# Minibinder design against a DUF4345 domain-containing protein

The target is a DUF4345 domain-containing protein from Flavobacteriaceae.

Target sequence: MDFLFDTFLFVTKKDMLFYKNPKYKNLQLTLSAFVVISVSFVYGGNPSVFLPYVFGFDVIDIDLKNILRAIMGLYLAIGGFWVYGICNKNYWESATLINILFMGGLAFGRLVSTLLDGISPQFMVGLILEFMFMLWGIYNLKVYRKNNL

Starting binder sequence: DELSVKDILKIMKSKFAKRTDEFKKEVEENGKDNYPTRQIIKFADGILFLFDIFIKIYEKQEEN

A model of the two together, with the target as the first chain:
């Protein structure tokens, strides 16, 4: 199945909207950093206010707040590094590799929860987007890595 | 049509700013000026500032 997927991508590469265009090299990192930094403040900025508003569930437990604020710290650190990779060519590859792992790891965790706990419609959107961003990051490595663009 | 990353960010910012203004107007019209809504507005204004940071990054790169 991966061979057919790779063959499909290879056949369509010439005509893809963002294919081999250096001005879009940093688009995936830019969108990732923007979204992940924004979400970090949803989780850890004021979780008792933001999580009910955004996701419809309450955050009362102090241990849950601690977990959410730790996630904010992680997201800010990783999102900050993606910005650094946007600004500094020498770190673009490392930023993209970490992005692939970050997005893939999140998608995997959401998939595990879907299989064990049932479908969460609002976080299913996150799973799909994280998986798509992981694939986009892999594509960017294949296209832009050796050209040092 | 081939948009720059800066153009994409400006479009996203414009759409988010419109939704923010609609929310602020809704809060005023319905008398819902309370701590939660003030926090949500502060967050939305922070997101607009974040758009400006990314737009500035790309403006600087285009100058070079």

All structures and binding effects described here are computed predictions, not experimental measurements.

## I40D

I40D is predicted to destabilize the complex relative to the starting design, which serves as the first reference. In the binder's second helix, I40 lies against target F50 and Y53, whereas aspartate only grazes them. Binder L9 and M12 also lose contact with target T30 and L31. A short, charged side chain is probably a poor partner for these aromatic rings.

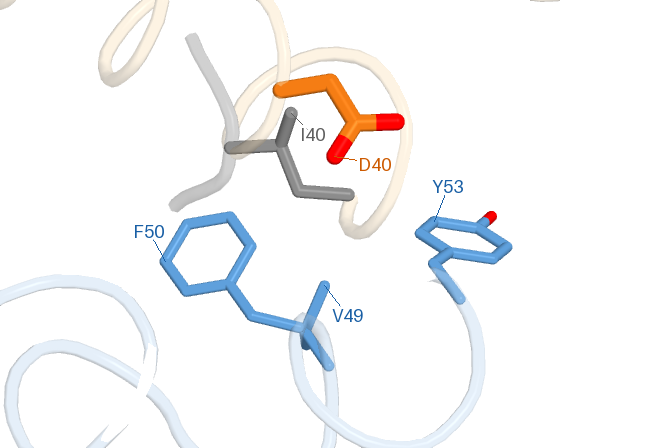
I40D beside target V49, F50 and Y53, with the old side chain in gray, the new one in orange and target residues in blue. Here and below, any dashes link polar atoms that lie close in one sampled model; the text counts only contacts that most of the models share.

## E2K/L3M

The E2K/L3M variant scores about level with the reference. In the binder's N-terminal loop, E2 hydrogen-bonds to target N21 and the L3 backbone to target Y24. Neither replacement holds a lasting contact, and binder L9, M12 and I40 lose target T30, L31 and F50, respectively. These contacts may individually matter little. The starting design remains the reference.

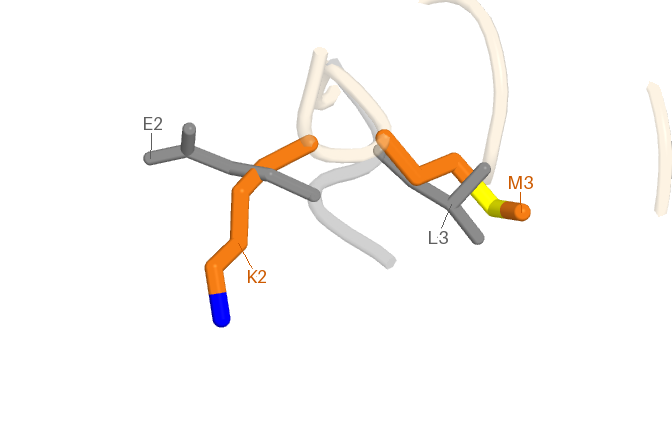
E2K/L3M, with the old binder overlaid on the new pose and no target residue near enough to show.

## V5K

V5K comes out far behind in the prediction. Valine, in the first helix, rests against target Y24 and L27, and lysine trades this for a hydrogen bond to the target K23 backbone. Nearby, binder E2 switches from target N21 to Y24, while L3 and L9 lose their contacts. The new polar bonds apparently cannot replace the nonpolar packing.

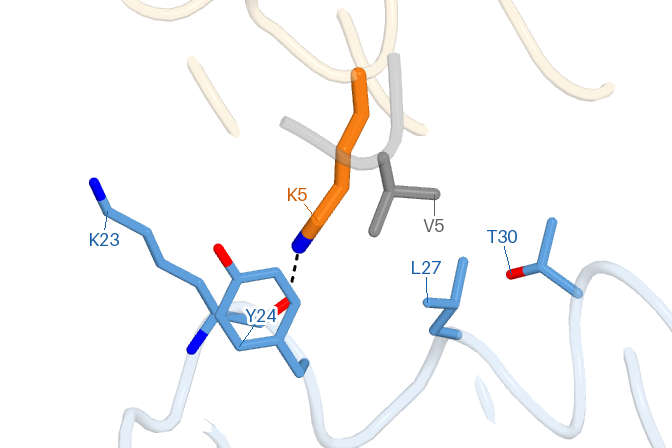
V5K with target K23, Y24, L27 and T30.

## L3T/Q39I

Together, L3T and Q39I score below the reference. T3 keeps the backbone hydrogen bond to target Y24. In the second helix, Q39 hydrogen-bonds to target N46 and touches F50, while isoleucine touches N46, V49 and F50 but has no polar group to offer. Losing that bond is a plausible cost, although the two changes are not separated and binder L9, M12 and I40 also lose contacts.

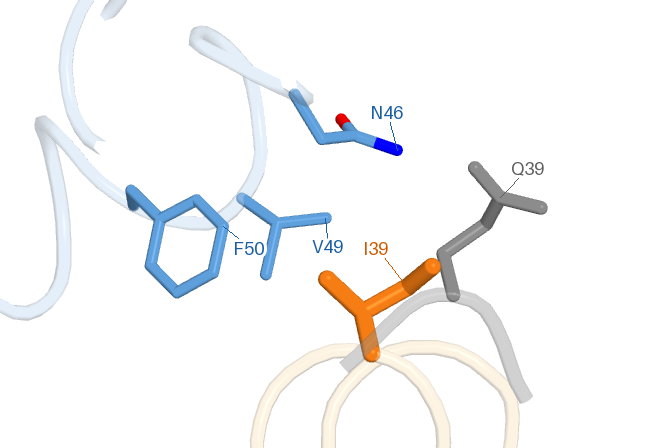
Q39I with target N46, V49 and F50.

## I57R

I57R is predicted to destabilize the complex. Late in the second helix, isoleucine's contact with target C87 gives way to a hydrogen bond from arginine to the target I86 backbone. Binder Q39, L50 and F54 also lose touch with target F50, I37 and V83, respectively. The long, charged side chain may disturb how the helix sits on this nonpolar surface.

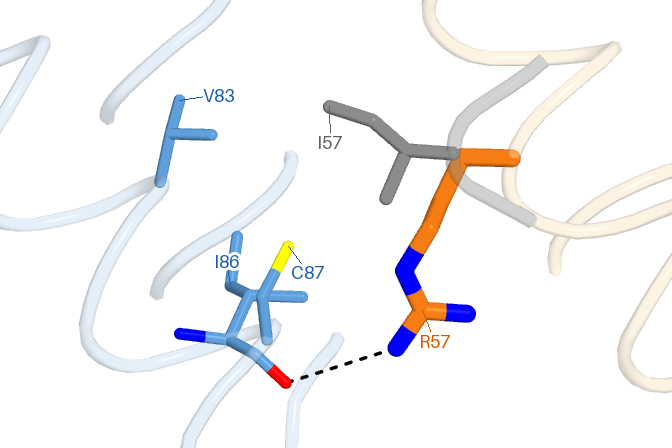
I57R with target V83, I86 and C87.

## Q39E

Q39E comes out ahead in the prediction and becomes the reference. Glutamate retains both the hydrogen bond to target N46 and the contact with F50, while binder I40 loses its own contact with F50. A carboxylate with glutamine's reach could be a better acceptor for the asparagine amide, but the contacts alone do not explain the gain.

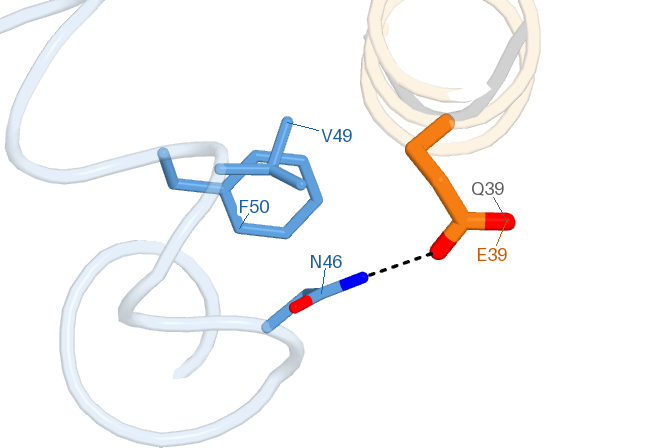
Q39E with target N46, V49 and F50.

## L3I/E39D

The L3I/E39D variant scores far below the new reference. I3 preserves the backbone bond to target Y24, and D39 still bonds to target N46 and touches F50. Binder L9 and M12 lose target T30 and L31, but that also happens in the neutral E2K/L3M variant. Aspartate's shorter reach may strain the fit, though the cause is unclear and L3I could contribute.

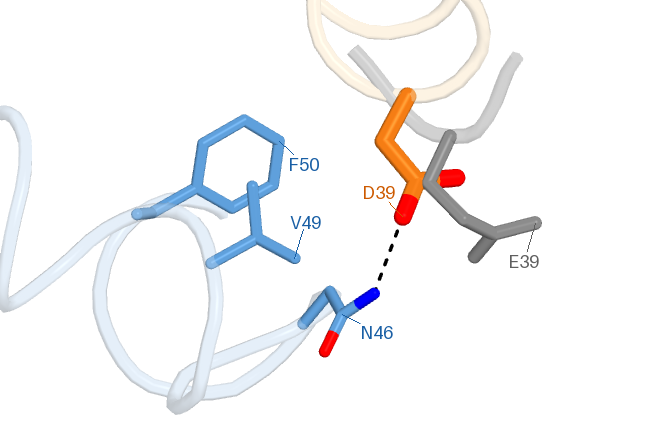
E39D with target N46, V49 and F50.

## Q61H

With Q61H, the binder falls behind in the prediction. At the end of the second helix, histidine keeps glutamine's hydrogen bond to the target I86 backbone and adds packing against that residue. Farther away, binder E39 loses target F50. Nothing local clearly accounts for the drop, so an added contact is no guarantee of improvement.

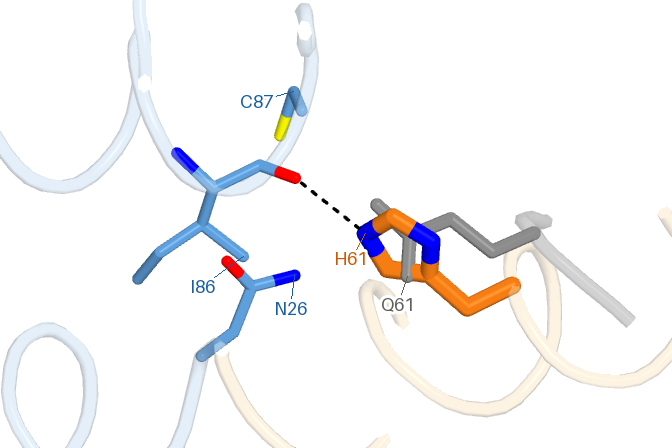
Q61H with target N26, I86 and C87.

## L9A/E39R

L9A/E39R is predicted to destabilize the complex severely, and the binder can no longer be placed reliably on the target. In the reference, L9 touches target T30 and E39 engages target N46 and F50. Alanine removes most of a nonpolar side chain, while arginine reverses a charge and adds length. Either or both could be responsible.

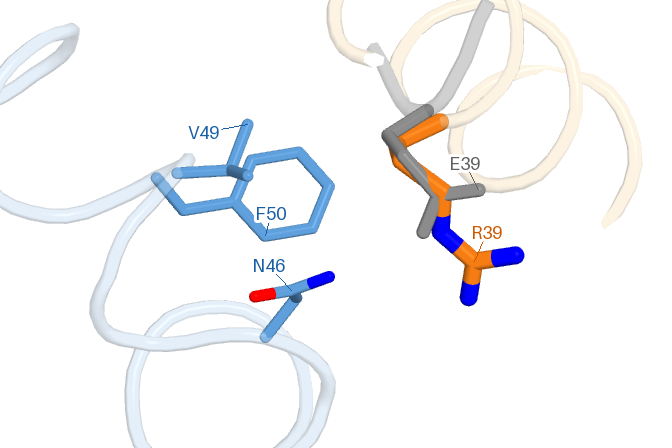
E39R with target N46, V49 and F50.

## F54W

F54W scores far below the reference. The phenylalanine, on the second helix, nestles among target T30, A33, F34 and V83. With tryptophan, the modelled binding position is too uncertain to assign contacts. The larger ring system may simply not fit this space.

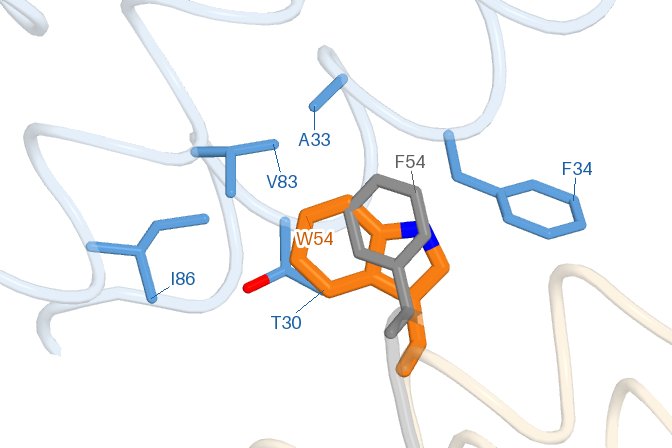
F54W with target T30, A33, F34, V83 and I86.

## I47L/F54L

I47L/F54L leaves predicted stability essentially unchanged and is not carried forward. L47 touches target F34 and S38 just as isoleucine does. L54 keeps only F34 among the phenylalanine's partners, while binder Y58 gains contact with target I86. A smaller hydrophobic residue therefore seems acceptable at position 54, at least alongside I47L.

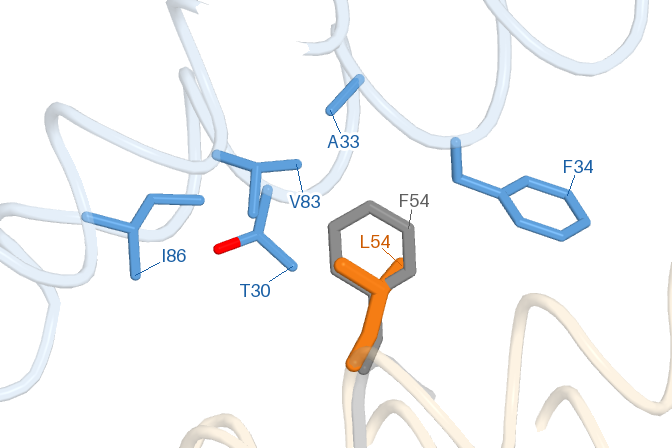
F54L with target T30, A33, F34, V83 and I86.

## E2M/L9Y

The E2M/L9Y pair comes out behind in the prediction. M2 gives up the hydrogen bond to target N21, keeps a backbone bond to K23 and leans on F18 and Y24. Y9 retains leucine's contact with target T30, hydrogen-bonds to its side chain and backbone, and reaches F34. Meanwhile, binder I47 and I57 lose target F34 and C87. The tyrosine may crowd the second helix, but its effect is not isolated.

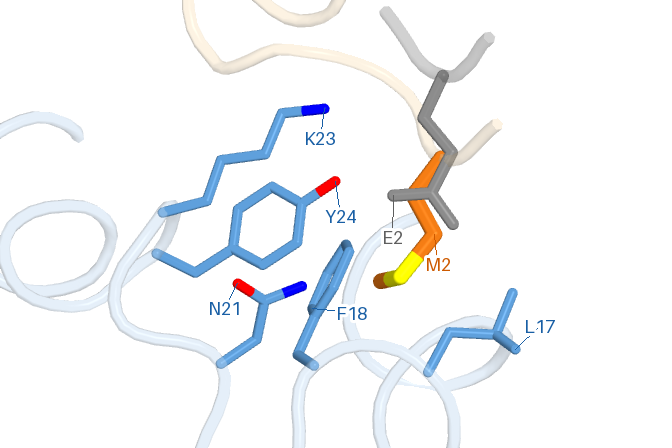
E2M with target L17, F18, N21, K23 and Y24.

## V5S

V5S scores below the reference. Like lysine at this position, serine hydrogen-bonds to the target K23 backbone and gives up valine's packing against Y24 and L27. That both a small and a long polar residue lose ground suggests that this site needs hydrophobic contact.

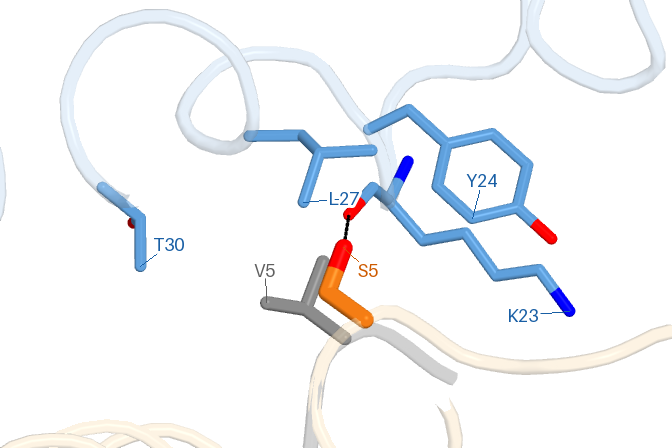
V5S with target K23, Y24, L27 and T30.

## F54H

F54H is predicted to destabilize the complex strongly. Histidine keeps target F34 but loses T30, A33 and V83, and a new salt bridge between binder R19 and target D6 does not make up the difference. Leucine also keeps only F34, yet is tolerated in I47L/F54L. Histidine's polarity in a largely nonpolar site is thus a likelier cause than the missing contacts.

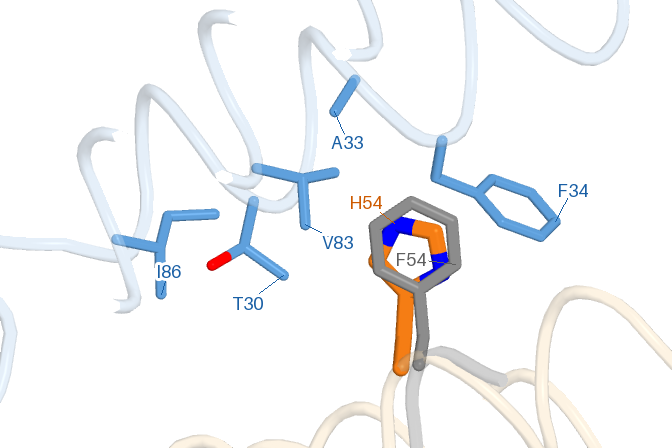
F54H with target T30, A33, F34, V83 and I86.

## F23M/F54E

The prediction puts F23M/F54E far behind the reference. Binder position 23, in the first helix, only brushes target Y53 with either side chain. E54 touches target F34 and hydrogen-bonds to its backbone but loses T30, A33 and V83, while binder I40 gains target V49. A charge in this hydrophobic site is the probable cost, in line with F54H, although F23M is not tested alone.

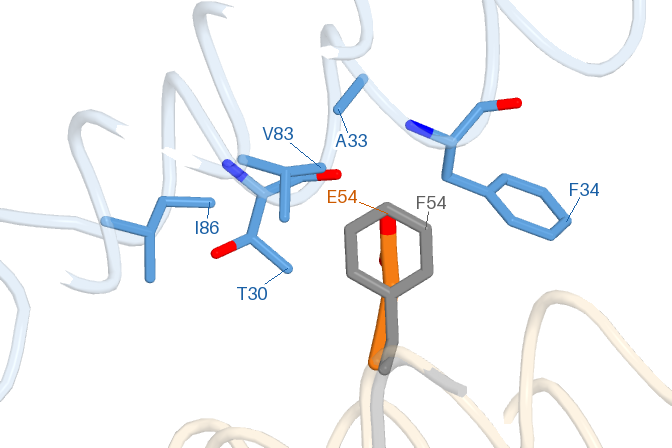
F54E with target T30, A33, F34, V83 and I86.

## V5I/F43L

V5I/F43L is predicted to stabilize the complex and takes over as the reference. I5 keeps valine's contacts with target Y24 and L27 and extends to N26 and T30. In the second helix, L43 meets the same target residues as phenylalanine: F41, V42 and F50. Fuller packing at position 5 would fit the lysine and serine results, but the gain can only be assigned to the pair.

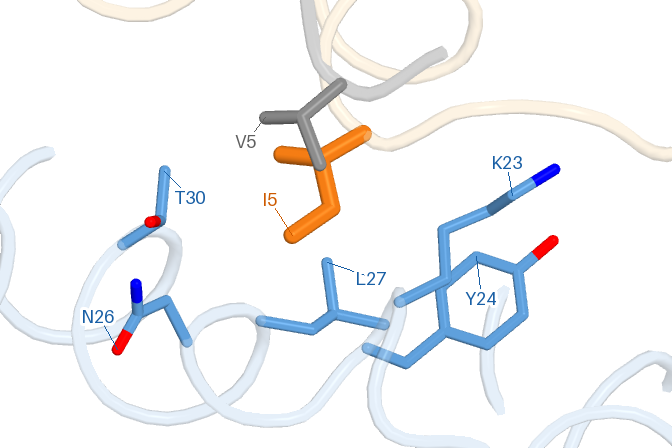
V5I with target K23, Y24, N26, L27 and T30.

## T37S/G46F

T37S/G46F scores about the same as the reference and is not kept. Both changes lie in the second helix, where neither threonine nor serine at position 37 makes a persistent target contact. F46 reaches target F41, which glycine does not, and binder E39 picks up target V49. The extra packing brings no clear predicted benefit.

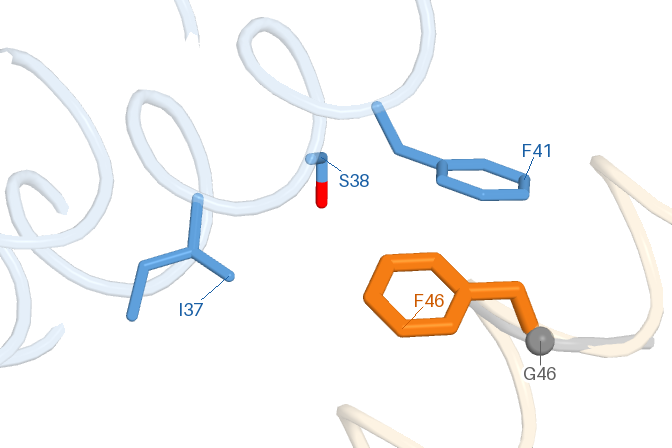
G46F with target I37, S38 and F41.

## The resulting design

The best design overall carries V5I, Q39E and F43L. It scores above the starting design, and its interface is predicted with confidence.

Final binder sequence: DELSIKDILKIMKSKFAKRTDEFKKEVEENGKDNYPTREIIKLADGILFLFDIFIKIYEKQEEN

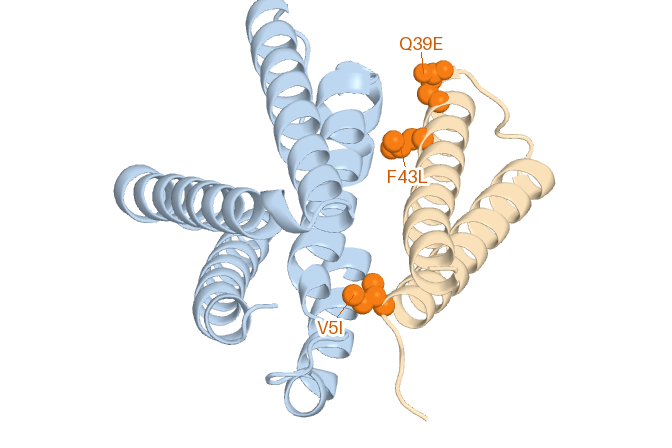
The final complex, with the target in pale blue, the binder in pale orange and side chains that differ from the start as orange spheres.

## What the predictions favor for this target

The predictions favor a mostly hydrophobic binder face along the target's helices. Binder I5, I8, L9 and M12 cover the target stretch from Y24 to F34. On the second helix, I47, L50, F51 and F54 gather around target F34, L43 meets F41, V42 and F50, and I40 meets Y53. Several of these positions are never varied, so their roles rest on the modelled structure alone.

Position 54 appears to need a nonpolar side chain no larger than phenylalanine. Position 5 favors a branched hydrophobic residue, and isoleucine does better than the charged alternatives tried at 40 and 57. Leucine is accommodated at 43 and 47.

Hydrogen bonds supplement this face: binder Y35 and E39 bond to target N46, Y58 to T30, and Q61 to the I86 backbone. Glutamate is the preferred residue tried at 39, and glutamine is preferred over histidine at 61. Positions 2, 3, 37 and 46 accept some paired changes without a predicted gain.

The main things to avoid are oversizing position 54 and exchanging hydrophobic packing for a polar or charged group, even one that forms a new hydrogen bond.